Antibody Fv design against a Rhodospirillaceae DUF2635 protein

A glutamate at the end of a helix, just past a leucine and an alanine, marks this site on the DUF2635 domain-containing protein from Rhodospirillaceae. Loops with both charged and nonpolar residues make up the rest. All structures and effects described here come from computer prediction, and none is measured.

Target sequence: MFVIPAPAGADLPGTHLRVLDPDTGRALPETGAEVPATPYWLRRLAEGDVIVPAPARPRKSAQE

Starting Fv: VH: EVQLVESGGGLVQPGGSLRLSCAASGFDIYNFRTHWVRQAPGKGLEWVASIHALLSEKSYADSVKGRFTISADTSKNTAYLQMNSLRAEDTAVYYCARRKVRSPGELPPGPNRAFEYWGQGTLVTVSS VL: DIQMTQSPSSLSASVGDRVTITCRASQSSSSDVAWYQQKPGKAPKLLIYSDSILQSGVPSRFSGSRSGTDFTLTISSLQPEDFATYYCQQYDGDLVTFGQGTKVEIK

Folding the sequences together gives this model.
């Protein structure tokens, strides 16, 4: 699944959270990366640390 | 700017049904858990339910399990609370809320479940 | 379930007073506590999260601390705009629990 780090609060536009990618040992790029649906990444989604951007979501409507 | 706007409150008889809406803007509800919190007149805050649309996860307080259903329509960026078999004790102002995101520099795992964003609420009155 | 017990349920104080509100969790938990201010007819406003961290825009006269299962909100010098009801909040898994509230009134 393709994810990006969530935006860092309303007062810091254009910045993103720093989210560790355990497979690379580095922070997830602000532009995002393809990640596996592991317990780690599902937890990051549940906590709101990463998001699925609209272009990468399963499409049901023409949102792009 | 993140905003949450509740609607759909009103007067309803015991045993009746009502659907509340929480319209979100400034973020995509697909990626964030939306919560409902209620407050009976003159009383404290009571958490009711939550939904994470991406993960298809729903949670309910024991006081509403089996009677209330939370859902989301991500194409409308709106969460819903379907309330059935309403009782007088369900009379309250109903708020929707979203948790604070982690601060820059915080790394997971780290618990931060505080509600930073709240709507202004919608009143539900269950009365004969 | 974790229950949060606030004390006192209400208090009267004068402008300039130091005010302390305590919230006690019924069981040990690793989860953090948040504090909210609510004025009549308004939604709650987040003051403190992660036990002791001030939300952006909250005056420095507010502070939070923790000792075991006891959590404290302190207002170092009460101002007229601080007369409100205050709630603590904790969670256990996906479940969220609020204290009963403490109403702060002008003496």
């Amino acid at each position: 699944m393709f994810v990006i780090p969530a935006p860092a609060g309303a007062d810091l536009p254009g910045t993103h959270l720093r989210v560790l990618d355990p497979d690379t040992g580095r922070a997830l790029p602000e532009t995002g990366a393809e990640v596996p649906a592991t317990p780690y990444w599902l937890r990051r989604l549940a906590e709101g640390d990463v998001i699925v951007p609209a272009p990468a979501r399963p499409r049901k409507s023409a949102q792009e | 700017e993140v905003q949450l706007v509740e609607s759909g409150g009103g007067l309803v008889q015991p045993g009746g049904s009502l659907r509340l809406s929480c319209a979100a803007s400034g973020f995509d509800i697909y990626n964030f858990r939306t919560h409902w919190v209620r407050q009976a007149p003159g009383k404290g805050l009571e958490w009711v339910a939550s939904i994470h649309a991406l993960l298809s996860e729903k949670s309910y307080a024991d006081s509403v399990k089996g009677r209330f259903t939370i859902s989301a329509d991500t194409s409308k960026n709106t969460a819903y609370l379907q309330m059935n078999s309403l009782r007088a004790e369900d009379t309250a102002v109903y708020y929707c809320a979203r948790r604070k995101v982690r601060s820059p520099g915080e790394l997971p795992p780290g618990p931060n479940r505080a509600f930073e964003y709240w709507g202004q609420g919608t009143l539900v009155t269950v009365s004969s | 379930d974790i229950q949060m017990t606030q004390s006192p349920s209400s208090l009267s104080a004068s402008v300039g007073d130091r005010v302390t509100i305590t919230c006690r969790a019924s069981q040990s938990s690793s989860s953090d506590v948040a504090w909210y201010q609510q004025k009549p007819g308004k939604a709650p406003k987040l003051l403190i999260y992660s036990d002791s961290i001030l939300q952006s825009g909250v005056p420095s006269r507010f502070s939070g601390s923790r000792s075991g299962t006891d959590f404290t909100l302190t207002i170092s010098s009460l101002q007229p705009e601080d007369f409100a009801t205050y709630y603590c909040q904790q969670y256990d898994g996906d479940l969220v629990t609020f204290g009963q509230g403490t109403k702060v009134e002008i003496k």

Numbering runs sequentially along each chain. Each mutant is built on the current lead, initially the starting Fv, for which no binding pose can be modelled with confidence.

Heavy-chain V101P + light-chain I53N greatly increases the predicted affinity. A pose emerges in which heavy-chain P101, in CDR-H3, rests against the target's G9, while light-chain N53, in CDR-L2, makes no lasting contact. Proline may stiffen the long loop in a useful shape, though the two changes cannot be credited separately. This mutant becomes the current lead.

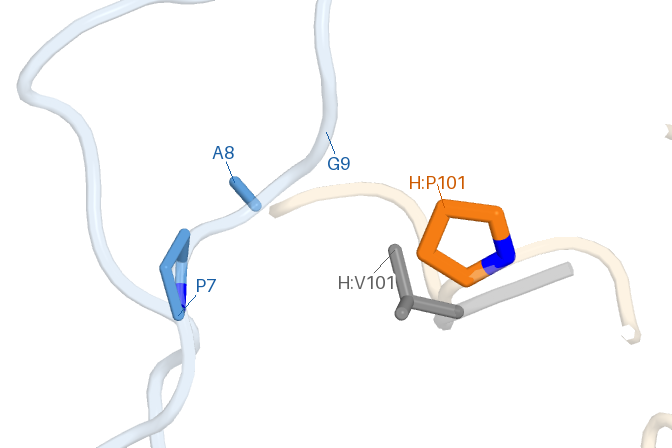
Heavy-chain V101P near the target's P7, A8 and G9, with the old side chain gray, the new one orange and target residues blue. Each close-up shows one of several predicted models, with close polar atoms joined by dashes; some don't hold up in repeat predictions, and the text doesn't count them.

Against the current lead, heavy-chain R99Q ranks far lower for predicted binding. R99, at the base of CDR-H3, forms a salt bridge with the target's E47, and with glutamine there the pose becomes uncertain. Glutamine can hydrogen-bond but has no charge, so the ion pair probably helps anchor the loop.

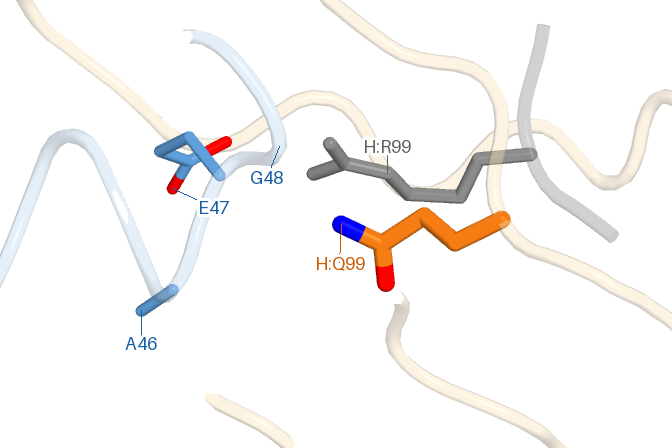
Heavy-chain R99Q near the target's A46, E47 and G48.

With heavy-chain N31F + P108M, the binder is predicted to underperform the current lead badly. N31, in CDR-H1, lies against the target's I51 and hydrogen-bonds to the backbone of V52, while P108, in CDR-H3, packs against the target's D49. The mutant has no reliable pose. Phenylalanine cannot make a side-chain hydrogen bond and methionine frees the backbone, so either could be responsible.

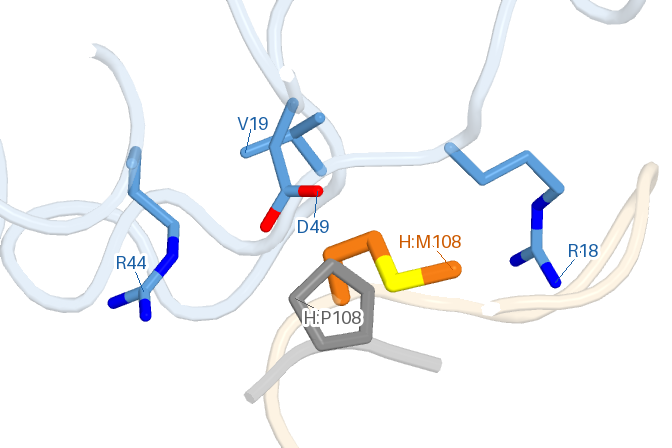
Heavy-chain P108M near the target's R18, V19, R44 and D49.

Heavy-chain F32R + R99E sharply decreases the predicted affinity. In the lead, the CDR-H1 ring of F32 sits against the target's A6, G48 and I51, and R99 pairs with its E47. No convincing pose survives. Both changes look unfavorable, since one puts a charge on a nonpolar patch and the other sets an acid opposite an acid.

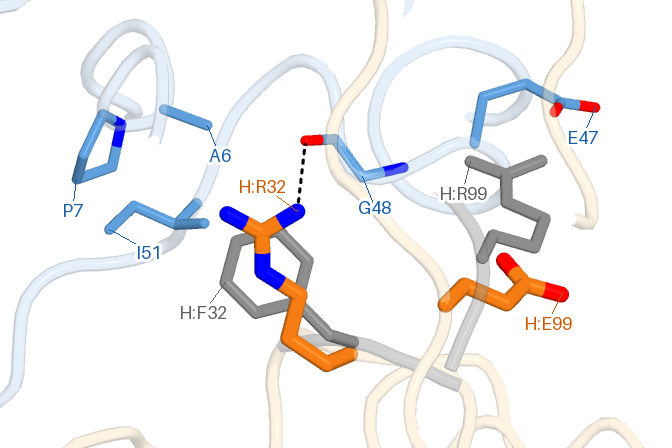
Heavy-chain F32R + R99E near the target's A6, P7, E47, G48 and I51.

Heavy-chain P104R ranks above the current lead for predicted binding. The CDR-H3 proline contacts the target's A8 and L12. Arginine keeps L12, reaches the target's R18 and hydrogen-bonds to the backbone of its H16. Heavy-chain H52 also gains packing on the target's L45, and heavy-chain R102 a backbone hydrogen bond with its G9. These gains apparently outweigh the like charge of R18 nearby, and the mutant becomes the current lead.

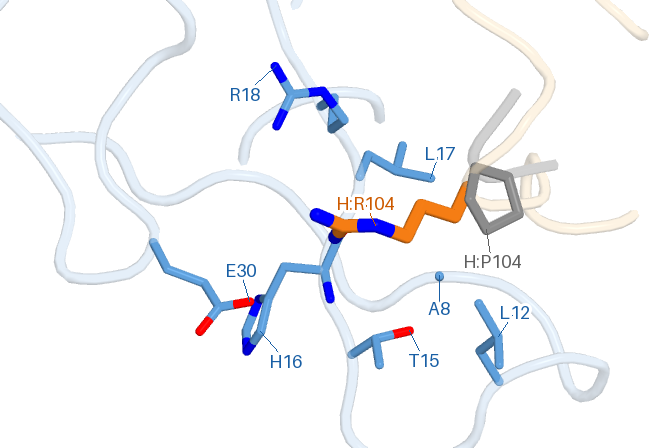
Heavy-chain P104R near the target's A8, L12, T15, H16, L17, R18 and E30.

With heavy-chain R99Q in this background, the binder falls far short of the current lead in predicted binding. The salt bridge to the target's E47 goes, and confidence in the pose with it. The added arginine at heavy-chain 104 evidently does not compensate.

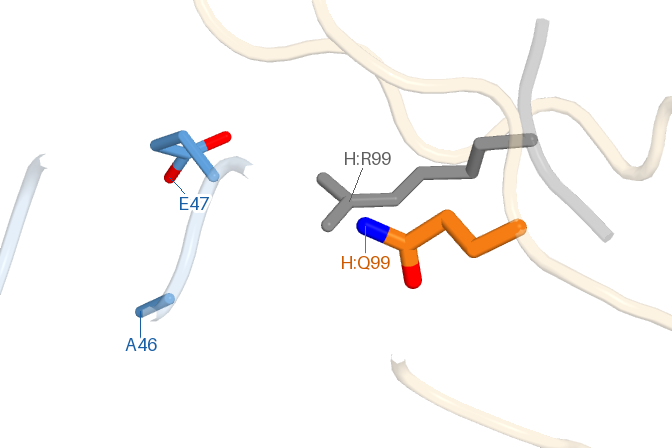
Heavy-chain R99Q near the target's A46 and E47.

Heavy-chain S56E + R99I decreases the predicted affinity. Position 56, in CDR-H2, has no stable contact as either residue. Isoleucine at 99 gives up the target's E47, and heavy-chain R102 loses its backbone bond to the target's G9. A pose persists, but the missing positive charge is again the likely cost.

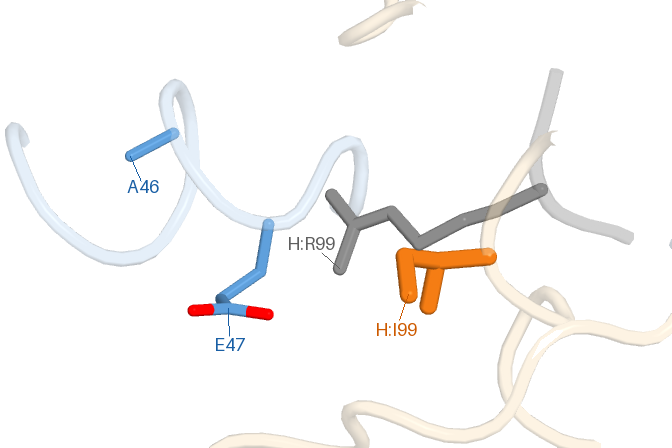
Heavy-chain R99I near the target's A46 and E47.

Compared with the current lead, heavy-chain D28E + P108L ranks far lower for predicted binding. In CDR-H1, position 28 goes from no steady contact to grazing the target's A54. L108 keeps the target's D49 and adds L17, V19 and a backbone hydrogen bond with R18, while heavy-chain R102 pairs with the target's E47. However, heavy-chain F32 leaves the target's A6, and R104 moves from its R18 to A8. The new contacts may come at the price of a poorer overall fit.

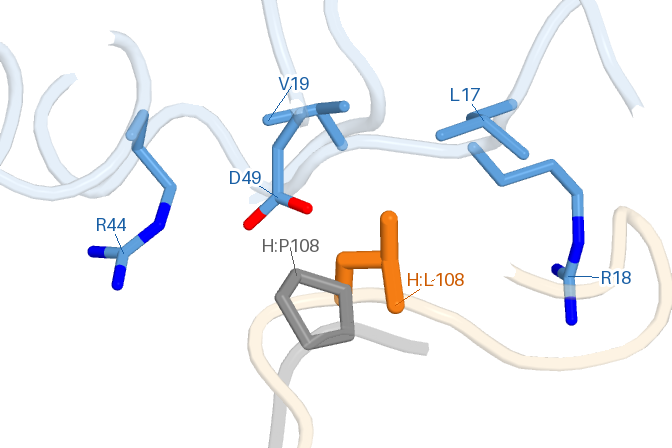
Heavy-chain P108L near the target's L17, R18, V19, R44 and D49.

With heavy-chain F32Y + P108L, the binder is expected to underperform the current lead. Tyrosine holds the target's I51 but loses A6 and G48, perhaps because its hydroxyl suits that patch poorly. Leucine leaves the target's D49 and only brushes L20 and Y40. New packing of heavy-chain N31 and L107 on the target's V52 and L20, respectively, does not make up the difference.

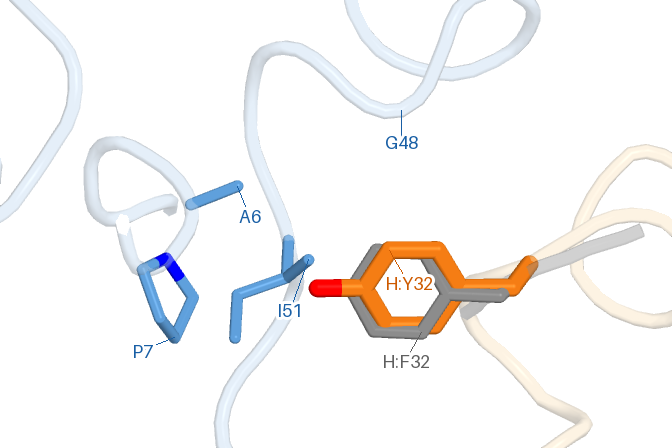
Heavy-chain F32Y near the target's A6, P7, G48 and I51.

Heavy-chain L55R strongly decreases the predicted affinity. This CDR-H2 leucine covers L45 and A46 on the target's helix, and arginine leaves the Fv without a dependable pose. That nonpolar surface probably cannot accommodate a charge, especially with the target's own R43 and R44 nearby.

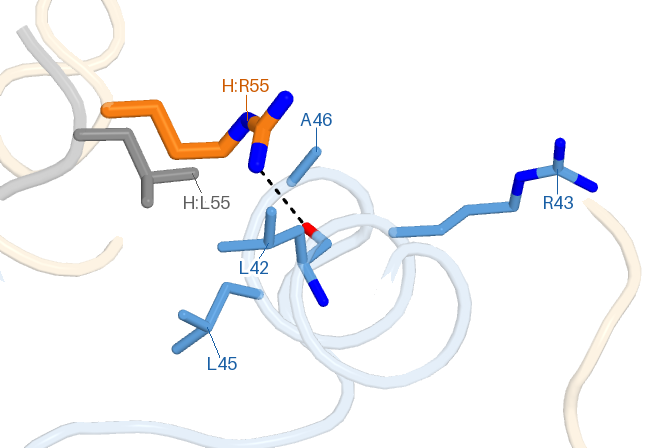
Heavy-chain L55R near the target's L42, R43, L45 and A46.

Heavy-chain P108Y ranks below the current lead for predicted binding. Tyrosine trades the target's D49 for packing on Y40 and R44 and a hydrogen bond to R44. Heavy-chain R102 gains a salt bridge with the target's E47, and R104 reaches its T15. Since this change comes alone and loses despite new contacts, proline's value may lie in shaping the loop.

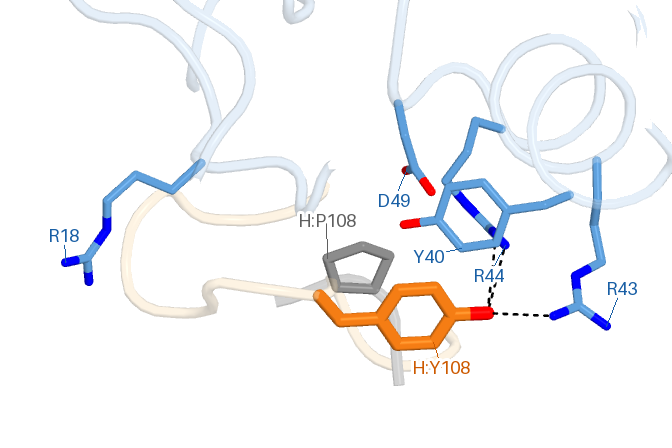
Heavy-chain P108Y near the target's R18, Y40, R43, R44 and D49.

With heavy-chain P108L + R113K, the binder trails the current lead in predicted binding. Leucine leaves the target's D49 and just touches R18. Lysine at 113, in CDR-H3, preserves the arginine's salt bridge with the target's E47, but the pose shifts, with heavy-chain P101 meeting the target's G9. The lost proline is a plausible cause, though lysine may contribute.

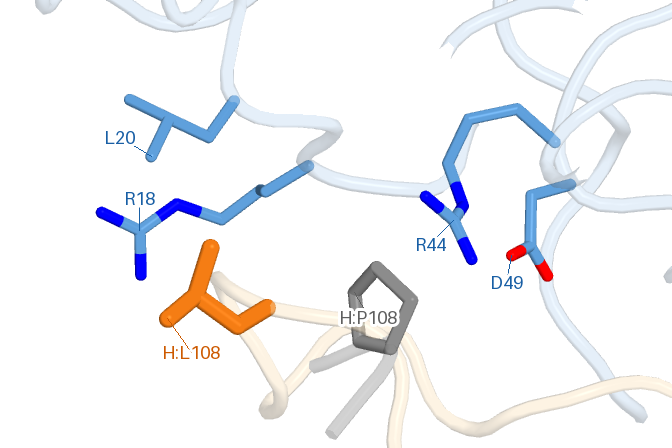
Heavy-chain P108L near the target's R18, L20, R44 and D49.

Heavy-chain Y30P + P111A greatly decreases the predicted affinity. Neither position, in CDR-H1 and CDR-H3 respectively, holds the target before or after, yet the pose moves. Heavy-chain F32 loses the target's A6, and heavy-chain R33 and R102 lose backbone bonds to its A46 and G9. Heavy-chain R99 gains a bond to the target's E47 backbone, and P109 packs on its R44. Adding one proline and removing another probably reshapes the loops.

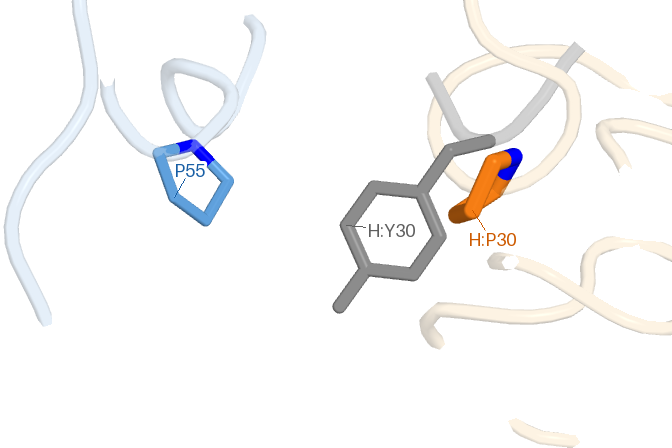
Heavy-chain Y30P near the target's P55.

Against the current lead, heavy-chain I29V + E57L ranks higher for predicted binding. Position 29, in CDR-H1, stays clear of the target, and position 57, in CDR-H2, skims the target's A46 as either residue. The contacts do not explain the gain. Both changes are carried into the current lead.

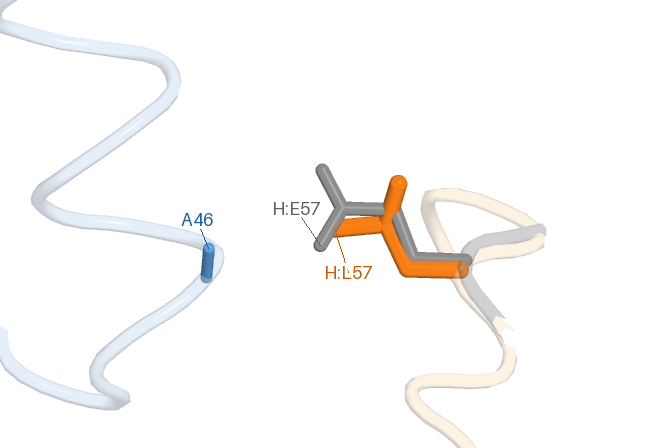
Heavy-chain E57L near the target's A46.

With heavy-chain P109V, the binder roughly matches the current lead in predicted binding. A faint contact with the target's R44 disappears, while heavy-chain P101 settles on the target's G9. This CDR-H3 proline seems less important than its neighbor at 108, and the change is not kept.

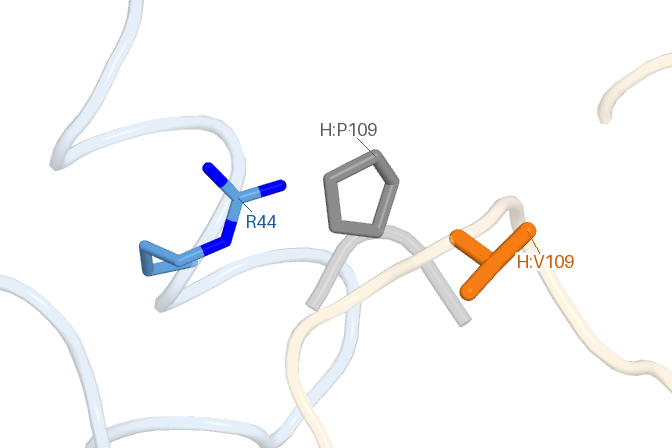
Heavy-chain P109V near the target's R44.

Heavy-chain P108L + R113K on this lead decreases the predicted affinity. The pose shifts, leucine moves from the target's D49 to L20 and Y40, and heavy-chain L107 picks up the target's R18. Lysine now scarcely reaches the target's E47. Leucine at 108 finds different partners in each mutant, which suggests a less well-defined loop.

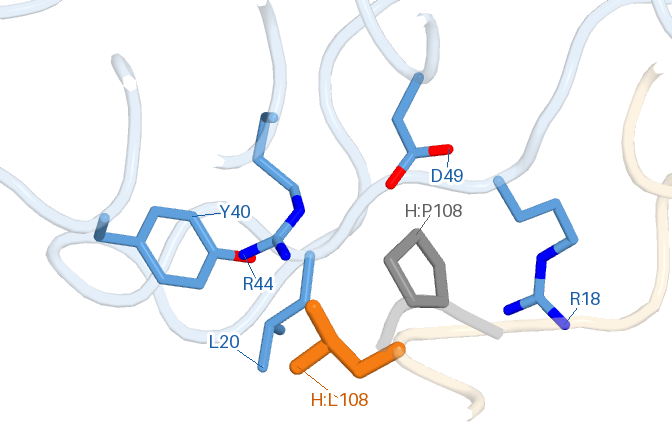
Heavy-chain P108L near the target's R18, L20, Y40, R44 and D49.

The best design overall carries heavy-chain I29V + E57L + V101P + P104R and light-chain I53N. Its predicted binding is far better than that of the start, with moderate confidence in the interface.

Final Fv: VH: EVQLVESGGGLVQPGGSLRLSCAASGFDVYNFRTHWVRQAPGKGLEWVASIHALLSLKSYADSVKGRFTISADTSKNTAYLQMNSLRAEDTAVYYCARRKPRSRGELPPGPNRAFEYWGQGTLVTVSS VL: DIQMTQSPSSLSASVGDRVTITCRASQSSSSDVAWYQQKPGKAPKLLIYSDSNLQSGVPSRFSGSRSGTDFTLTISSLQPEDFATYYCQQYDGDLVTFGQGTKVEIK

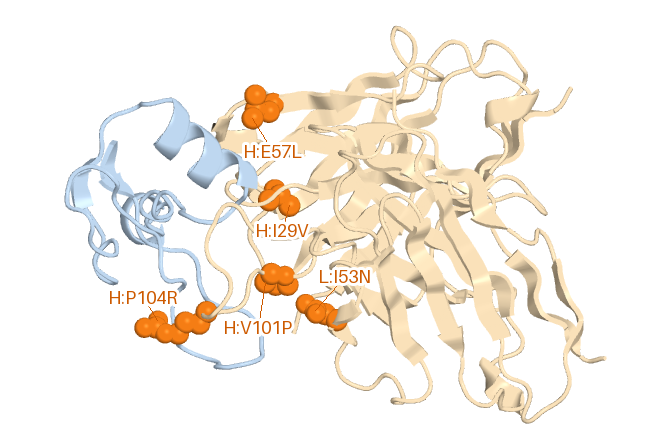
The final complex, with the target pale blue, the binder pale orange and side chains that differ from the start as orange spheres.

The predictions favor a heavy-chain interface, with CDR-H3 arginines facing the target's acids. In the final model, R113 pairs with the target's E47, R102 with its D49 and R104 with its E30. Heavy-chain R99 also appears worth keeping: its E47 salt bridge is seen in earlier leads rather than the final model, but every mutant that replaces it fares worse.

The target's nonpolar surfaces favor hydrophobic partners, with heavy-chain F32 on its A6, G48 and I51, and heavy-chain L54 and L55 around its L45. Its exposed backbone suits hydrogen-bonding side chains, with heavy-chain N31, R33, H52 and R104 reaching the target's V52, A46, L45 and H16, respectively. The predictions also favor keeping the heavy-chain prolines at 101 and 108. They argue against charge on the nonpolar patches, a neutral or acidic residue at heavy-chain 99, larger side chains at 108, and assuming that a loop position is free to change because it does not touch the target.